Mutating a minibinder against Immunity protein 51

The target was Immunity protein 51 from Collimonas.

Target sequence: MKVDPIASLASSSPRADTPRGKNESVDITTFWPFILIDGDFKVLVLFDSHFEEKAHIFKERAEEGWTGNGCDWNAVAQAVIAERFPQLANEVIFESNTNLFLISGTTTSLTVLGHALKIVFDDDHILRDILFRAKLQH

Starting minibinder: MREEELEAEAERILEEGPLAVAAYPLEQGFELYKFILDAVEEYEERIRRLGGRASEEERRKYERWRRFADSVREILEELYEEYREEIRREARAA

Here is the predicted structure of the unmutated complex.
């Protein structure tokens, strides 16, 4: 029996209320190729140079319009939030276009999302499953 | 940053060269990059719509913006690696 890795994240930090040293001790660079910039404002980014690595999964549904671009990763992130972390819906702003995945928000929210998206990125089956429920954003 | 400010800043670094993006906080550099990519897409769409009727000037403008975007991306990748190393160093010290 395999534990659902995304559900595991939700169980261990469902509130993301662990406001203190736990997240500060976690290396925010551990969800490469997603990157978090924790500056004057916070952004979570996936460079367009990484879209090709998973494009083949999105293109299984090319008839629907999926290509694996930044808007498609927005749709994946929204599905993850809706299903696993609904509290994040009001804590992040989606600023992506077809050429760049970019989300702004709080460090805590973007860290939770970054870890979840890394799990999706690393596992074709998880990504494929989420795409069944994601809504194309065009 | 407001769109007029982003446009003005993007044009400034186009004139000075893409290394000028390093003068911004890194998160602002990524917003500038996104704006630059949006501009490249607009020029690409115009070229596609005009087809063979696109002027040489329009094609040169697109090519300049395309190369500019590529250069900015490469610089942001290097700046991120420096940022990443700093974060990892601070984490070990904590």
């Amino acid at each position: 029996m395999k534990v659902d890795p995304i559900a595991s994240l939700a169980s261990s930090s469902p509130r993301a209320d662990t406001p203190r040293g736990k997240n500060e001790s976690v290396d925010i660079t551990t969800f490469w190729p997603f990157i978090l910039i924790d500056g004057d404002f916070k952004v979570l980014v996936l460079f367009d140079s990484h879209f090709e690595e998973k494009a083949h999964i999105f293109k299984e549904r090319a008839e629907e319009g999926w290509t694996g671009n930044g808007c498609d990763w927005n749709a994946v992130a929204q599905a993850v939030i809706a299903e696993r972390f609904p509290q994040l819906a009001n804590e992040v702003i989606f600023e992506s276009n077809t050429n760049l995945f970019l989300i702004s928000g709080t460090t805590t929210s973007l860290t939770v999302l970054g870890h979840a998206l890394k799990i999706v990125f690393d596992d074709d089956h998880i990504l494929r499953d989420i795409l069944f429920r994601a809504k194309l954003q065009h | 940053m407001r769109e007029e400010e982003l446009e003005a800043e993007a044009e400034r670094i186009l004139e000075e060269g893409p290394l000028a993006v390093a003068a911004y906080p890194l998160e602002q550099g990524f917003e500038l990059y996104k704006f630059i990519l949006d501009a490249v897409e607009e020029y690409e769409e115009r070229i596609r719509r005009l087809g063979g009727r696109a002027s040489e000037e329009e094609r040169r403008k697109y090519e300049r913006w395309r190369r500019f975007a590529d250069s900015v991306r490469e610089i942001l990748e290097e700046l991120y690696e420096e940022y990443r190393e700093e974060i990892r160093r601070e984490a070990r010290a904590a």

Every structure and outcome here came from computation, and no affinity was measured.

Glutamine in place of Glu31, with arginine in place of Ile87, was expected to weaken the complex. On binder helix 3, Glu31 had lain against the target's Phe41 and Leu102, near the like-charged Glu95. Glutamine removed that charge but kept only Phe41. Position 87, on helix 4, merely grazed the target before and after. The binder's Glu27 and Phe30 also lost hold of target Ile37 and Ile35, respectively, so poorer packing may have outweighed any electrostatic relief. The starting design remained the current lead.

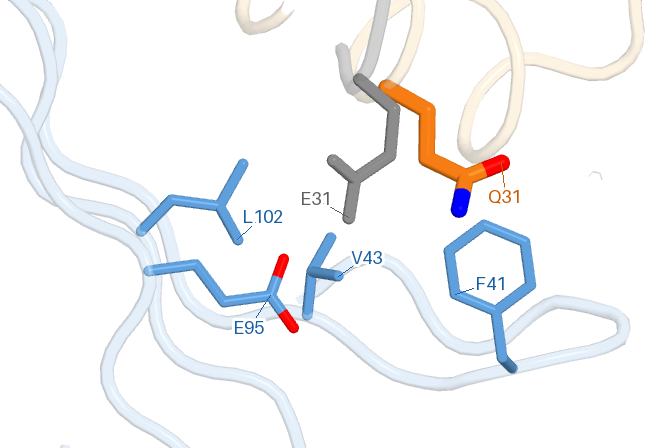
Glutamine in place of Glu31 near target Phe41, Glu95 and Leu102, with the old side chain gray, the new one orange and target residues blue. Here and below, any dashes link polar atoms that lie close in one sampled model; the text counts only contacts that most of the models share.

The next variant had valine in place of Phe30 and glutamine in place of Glu77: predicted binding deteriorated sharply versus the current lead. No reliable pose emerged. From helix 3, Phe30 had covered a hydrophobic patch formed by the target's Ile35, Ile37, Val45 and Phe47, which valine was probably too short to span. Glu77, on helix 4, had also touched that Phe47, so either mutation could have contributed.

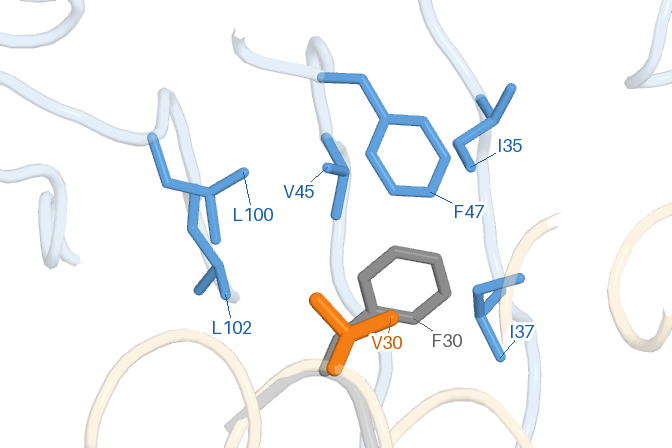
Valine in place of Phe30, overlaid on the earlier pose, with target Ile35, Ile37, Val45 and Phe47.

Relative to the current lead, glutamate in place of Phe30 and asparagine in place of Asp38 made the predicted interaction much weaker. The binder could not be placed with confidence. Burying a carboxylate in the hydrophobic patch would be costly, making position 30 the likelier cause. Asp38, on helix 3, had hydrogen-bonded to target Asn97, something asparagine could in principle still do.

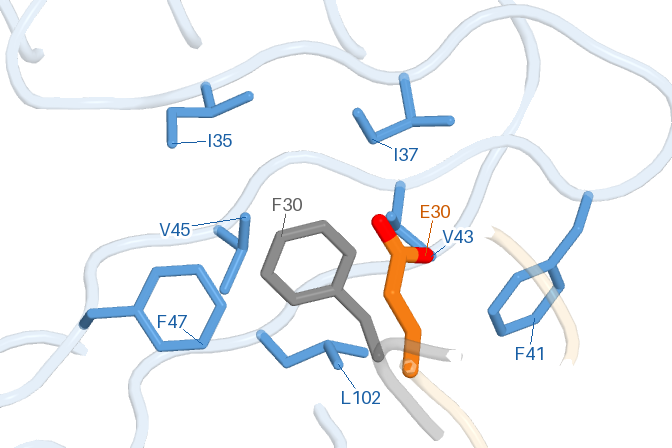
Glutamate in place of Phe30 among target Ile35, Ile37, Val45 and Phe47.

What threonine in place of Glu31, methionine in place of Tyr33, proline in place of Leu76 and histidine in place of Arg88 did to predicted binding was weaken it greatly. The pose became uncertain. Methionine lacked the hydroxyl with which Tyr33 could bond to target Asp48, and histidine was a poor substitute in Arg88's salt bridge to target Asp27. Leu76 had hardly touched the target, but proline may have disrupted helix 4.

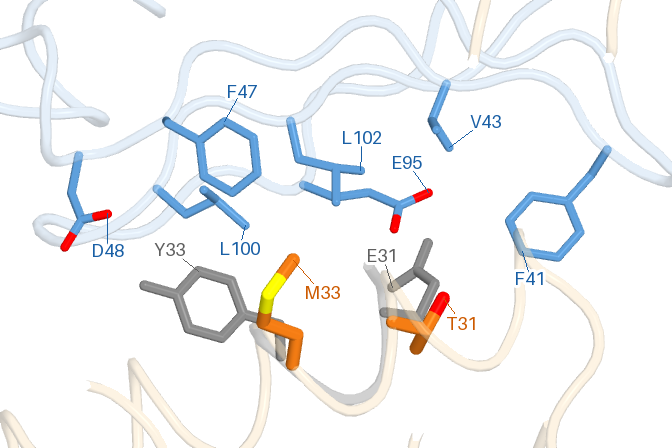
Threonine in place of Glu31 and methionine in place of Tyr33, overlaid on the earlier pose, with target Phe41, Phe47, Asp48 and Leu100.

Tyrosine in place of Phe30, with leucine in place of Arg88, was expected to weaken the complex severely. Again there was no dependable pose. Tyrosine would bring a polar hydroxyl to the hydrophobic patch, while leucine could form neither Arg88's salt bridge to target Asp27 nor its hydrogen bond to target Thr29.

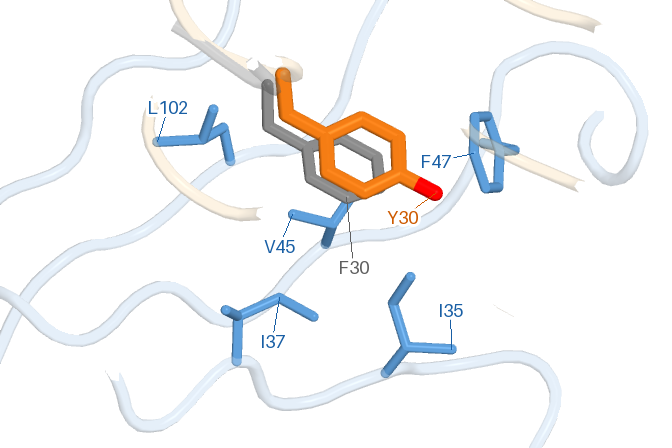
Tyrosine in place of Phe30, overlaid on the earlier pose, with target Ile35, Ile37, Val45 and Phe47.

Another variant had methionine in place of Phe30, aspartate in place of Glu41, arginine in place of Glu81 and arginine in place of Ile87: predicted binding improved over the current lead. In a shifted pose, the flexible, nonpolar Met30 kept the whole patch and also reached target Phe41. The binder's Asp41, on helix 3, hydrogen-bonded to target Asn97 instead of Thr98 and Asn99. On helix 4, Arg81 gained contact with target Trp32, while Arg87 and Arg73 formed salt bridges with target Asp27 and Asp48, respectively. No single mutation could be credited, and all four were carried forward in the new lead.

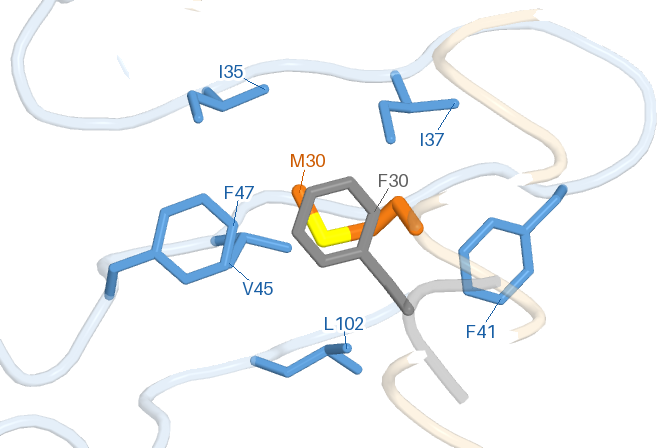
Methionine in place of Phe30 with target Ile35, Ile37, Phe41, Val45 and Phe47.

Relative to the current lead, isoleucine in place of Glu27 and lysine in place of Tyr83 made the predicted interaction far weaker. On helix 3, isoleucine kept target Ile37 and added Phe41. On helix 4, however, Tyr83 had rested on target Asp27, Ile28 and Thr29 and hydrogen-bonded to Asp27, whereas lysine retained only Ile28. The pose moved, costing the binder's Met30 and Tyr80 some packing. Losing the broad ring plausibly loosened this end of the interface.

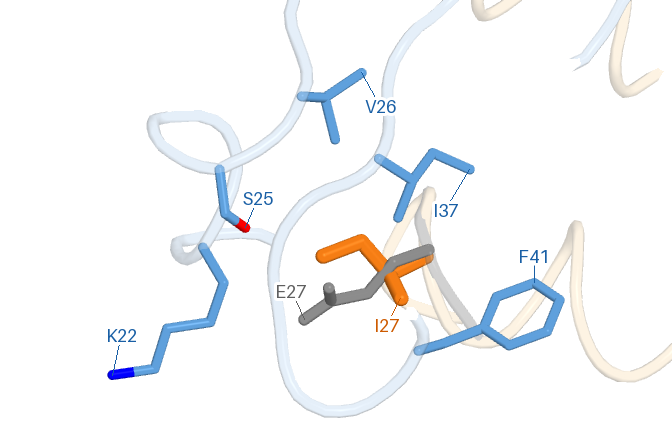
Isoleucine in place of Glu27 near target Ile37 and Phe41, with the old binder overlaid on the new pose.

What glutamine in place of Glu31 and valine in place of Leu37 did to predicted binding was strengthen it greatly. Neither helix 3 position changed partners: Gln31 still touched target Phe41, and Val37 still met target Asn99 and Leu100. The binder shifted, though, and its Glu27 gained hydrogen bonds to the backbone of target Asp40 and Phe41, while its Asp41 and Tyr83 lost theirs. A smaller or uncharged side chain may have let the helix settle better. This variant became the current lead. Gln31 had also appeared in a losing variant, so its value seemed to depend on its surroundings.

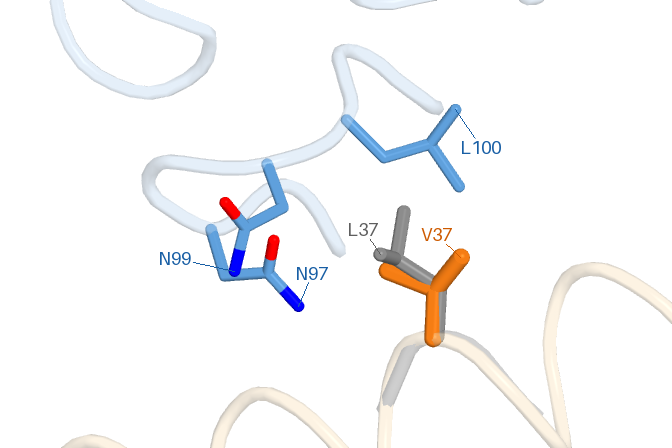
Valine in place of Leu37 near target Asn97, Asn99 and Leu100, with the old binder overlaid on the new pose.

Tyrosine in place of Ala8, with alanine in place of Glu9, was expected to weaken the complex considerably. These helix 1 positions had no lasting target contact before or after, yet the binder adopted a different pose. The contacts did not explain why.

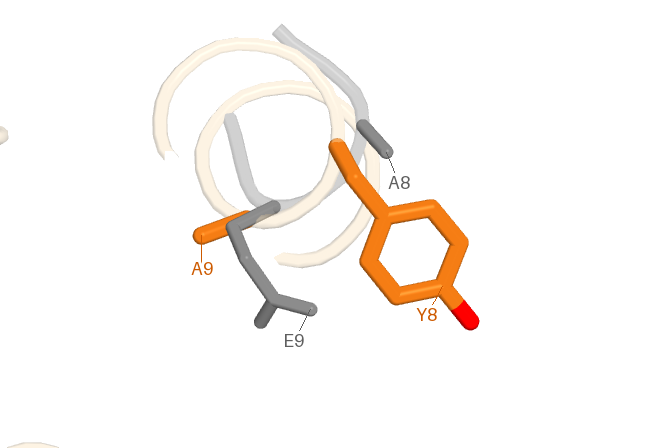
Tyrosine in place of Ala8 and alanine in place of Glu9, with the old binder overlaid on the new pose and no target residue close enough to draw.

Next came alanine in place of Glu5, glycine in place of Ala8, proline in place of Glu27 and glutamine in place of Arg73: predicted binding deteriorated steeply. No trustworthy pose was found. Proline could not reproduce Glu27's side-chain hydrogen bonding, and neutral glutamine could not keep Arg73's salt bridge to target Asp48. The helix 1 positions lay outside the interface, although glycine may have destabilized that helix.

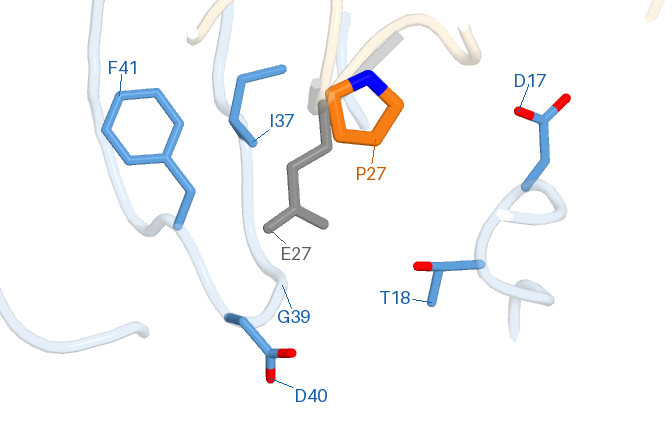
Proline in place of Glu27, overlaid on the earlier pose, with target Ile37, Gly39, Asp40 and Phe41.

Relative to the current lead, phenylalanine in place of Tyr24 and alanine in place of Glu27 made the predicted interaction much weaker. The binder's placement became unreliable. Tyr24 sat in a loop without persistent target contact, so suspicion fell on alanine, which was too short and nonpolar to bond to the backbone of target Asp40 and Phe41.

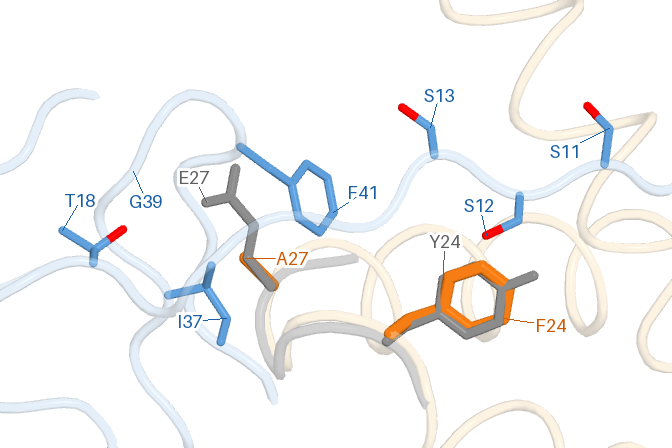
Alanine in place of Glu27 and phenylalanine in place of Tyr24, overlaid on the earlier pose, with target Ile37, Gly39 and Phe41.

What arginine in place of Glu7 and leucine in place of Tyr43 did to predicted binding was leave it about as it was. Neither position, on helices 1 and 3 respectively, engaged the target consistently, which probably explained why even a charge reversal was tolerated. The current lead was kept.

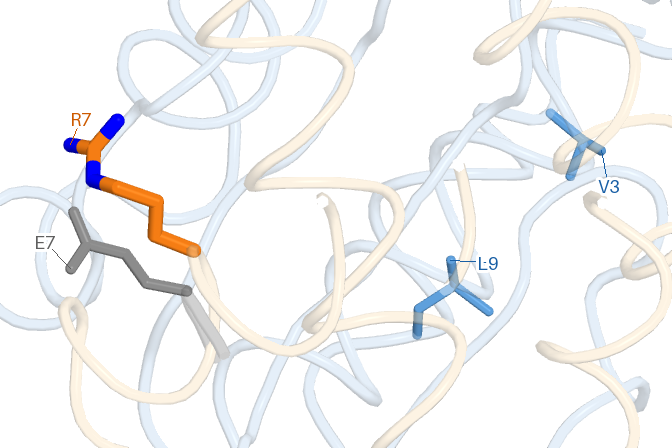
Arginine in place of Glu7 with target Val3 and Leu9.

Aspartate in place of Glu5, alanine in place of Glu9, glutamate in place of Ala39 and leucine in place of Glu77 were expected to weaken the complex greatly. Only Glu77 had been at the interface, leaning on target Phe47 and hydrogen-bonding to Ser49 and His50. Leucine could not make those bonds and met target Ile37 in a different pose. Losing a polar anchor was a plausible cause, although Ala9 had also featured in an earlier change of pose.

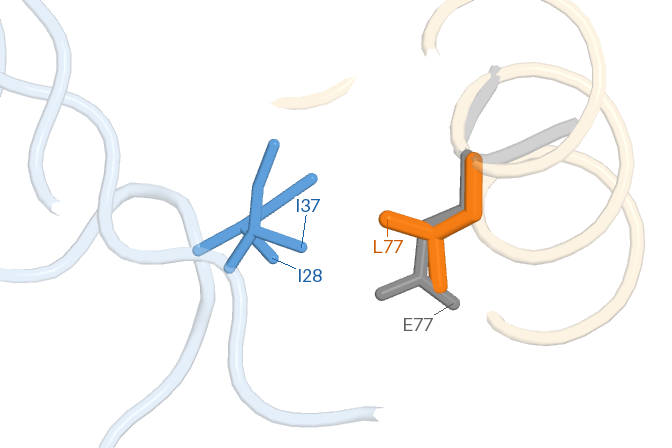
Leucine in place of Glu77 near target Ile28 and Ile37, with the old binder overlaid on the new pose.

A further variant had tyrosine in place of Met30 and phenylalanine in place of Lys34: predicted binding fell far below the current lead's. On helix 3, Lys34 had laid its chain against target Phe41 and Leu102 and paired its charge with Glu95. In a different pose, Phe34 lay instead on target Ile28, Thr29, Trp32 and Ile35, while Tyr30 kept only Ile37 and Phe47 of the patch. The new packing apparently could not make up for the original fit.

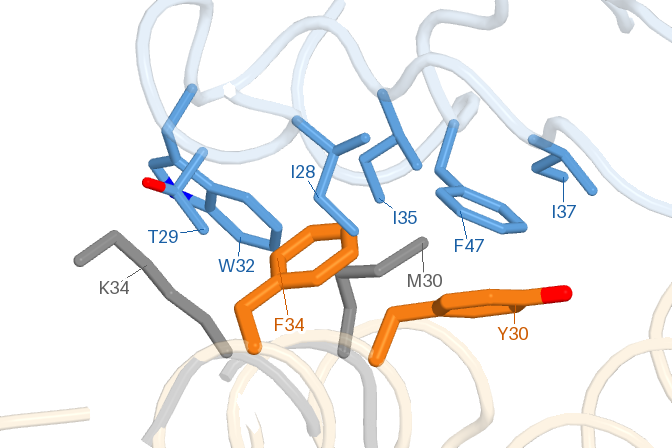
Phenylalanine in place of Lys34 and tyrosine in place of Met30 near target Trp32, Ile35, Ile37 and Phe47, with the old binder overlaid on the new pose.

Relative to the current lead, histidine in place of Glu11, methionine in place of Glu27, tryptophan in place of Met30 and valine in place of Lys61 made the predicted interaction far weaker. No convincing pose resulted. Positions 11 and 61 had been clear of the interface. Tryptophan may have been too bulky for the patch, and Met27 lacked the carboxylate suited to the target's backbone.

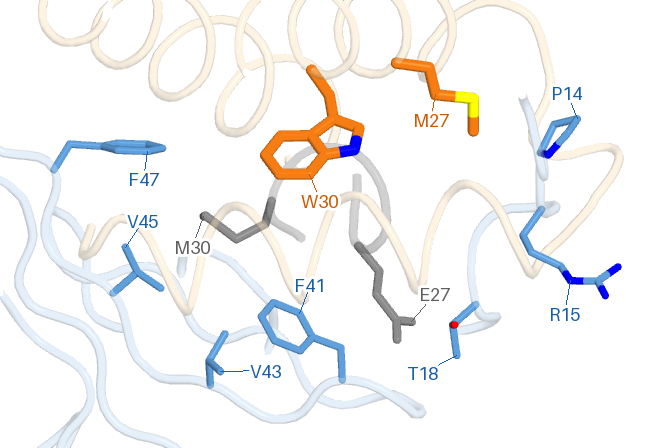
Tryptophan in place of Met30 and methionine in place of Glu27, overlaid on the earlier pose, with target Phe41, Val43, Val45 and Phe47.

What glycine in place of Leu6 and lysine in place of Arg84 did to predicted binding was weaken it sharply. From helix 4, Arg84 had rested on target Thr29 and Trp32, whereas lysine held neither. The pose shifted, and despite some new contacts the binder's Lys34 lost its salt bridge. Arginine's flat guanidinium group may have suited the tryptophan better than an amine did. Alternatively, glycine in helix 1, away from the target, may have loosened the fold.

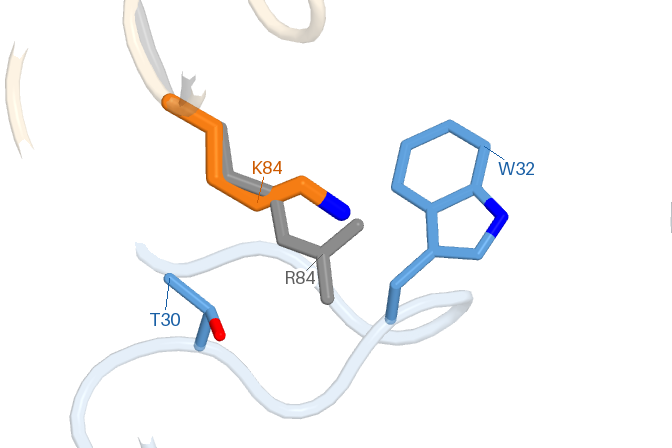
Lysine in place of Arg84 near target Thr30 and Trp32, with the old binder overlaid on the new pose.

Glutamine in place of Glu9, threonine in place of Ala10, aspartate in place of Glu44 and tyrosine in place of Arg73 were expected to weaken the complex severely. The pose could not be settled. The helix 1 positions had made no regular target contact, but Glu44, on helix 3, had hydrogen-bonded to target Thr98 and Asn99, perhaps beyond aspartate's reach. Tyrosine also lacked the charge that had paired Arg73 with target Asp48.

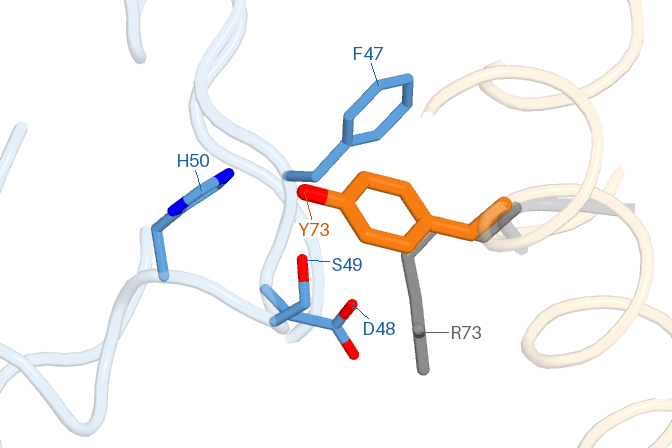
Tyrosine in place of Arg73, overlaid on the earlier pose, with target Phe47, Asp48, Ser49 and His50.

Then came glutamate in place of Gln28, tyrosine in place of Phe35, alanine in place of Glu42 and alanine in place of Lys61: predicted binding held roughly steady. These positions, on helices 3 and 4, had no sustained target contact before or after, consistent with their tolerance. The current lead stayed.

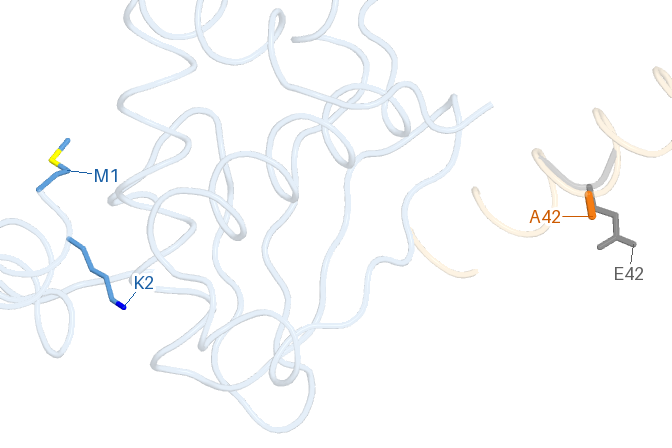
Alanine in place of Glu42 with target Met1 and Lys2.

The best design overall therefore carried Met30, Gln31, Val37, Asp41, Arg81 and Arg87. It had a confidently modelled interface and was predicted to bind far better than the starting design.

Final sequence: MREEELEAEAERILEEGPLAVAAYPLEQGMQLYKFIVDAVDEYEERIRRLGGRASEEERRKYERWRRFADSVREILEELYREYREERRREARAA

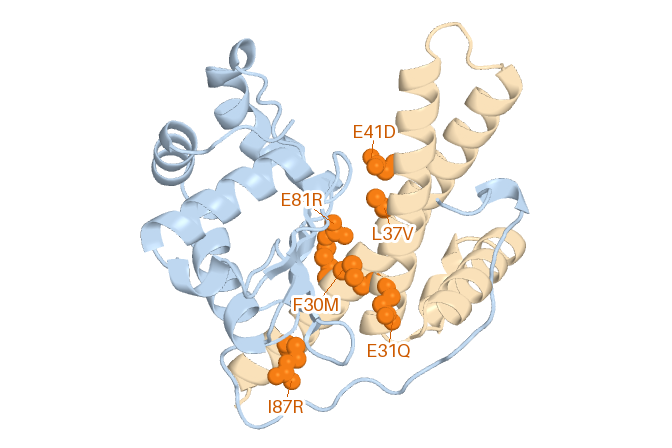
The final complex, with the target pale blue, the binder pale orange and side chains that differ from the start shown as orange spheres.

The predictions favored a binder that met this target with helices 3 and 4, although no mutation was tested alone. At the center, they favored a medium-sized nonpolar side chain at binder position 30, methionine in the best design, over target Ile35, Ile37, Phe41, Val45 and Phe47. The binder's aromatic Tyr33 and Tyr80 extended that packing, with neutral Gln31 and compact Val37 alongside.

Around this center, the predictions favored matched polar partners. The binder's Glu27 bonded to the backbone of target Asp40 and Phe41, its Glu77 to Ser49 and His50, and its Asp38 and Glu44 to the loop from Asn97 to Asn99. The binder's positively charged Lys34, Arg73 and Arg87 paired with target Glu95, Asp48 and Asp27, respectively. Its Arg81 and Arg84 lay against target Trp32, and its Tyr83 covered target Asp27 to Thr29.

The predictions disfavored variants with a small, charged, hydroxyl-bearing or very bulky residue at position 30, a nonpolar residue at 27, or no positive charge at 34 or 73. Variants that put proline or glycine into helices also fared poorly. Positions away from the interface were sometimes tolerant, but mutations in helix 1 could still change the modelled pose.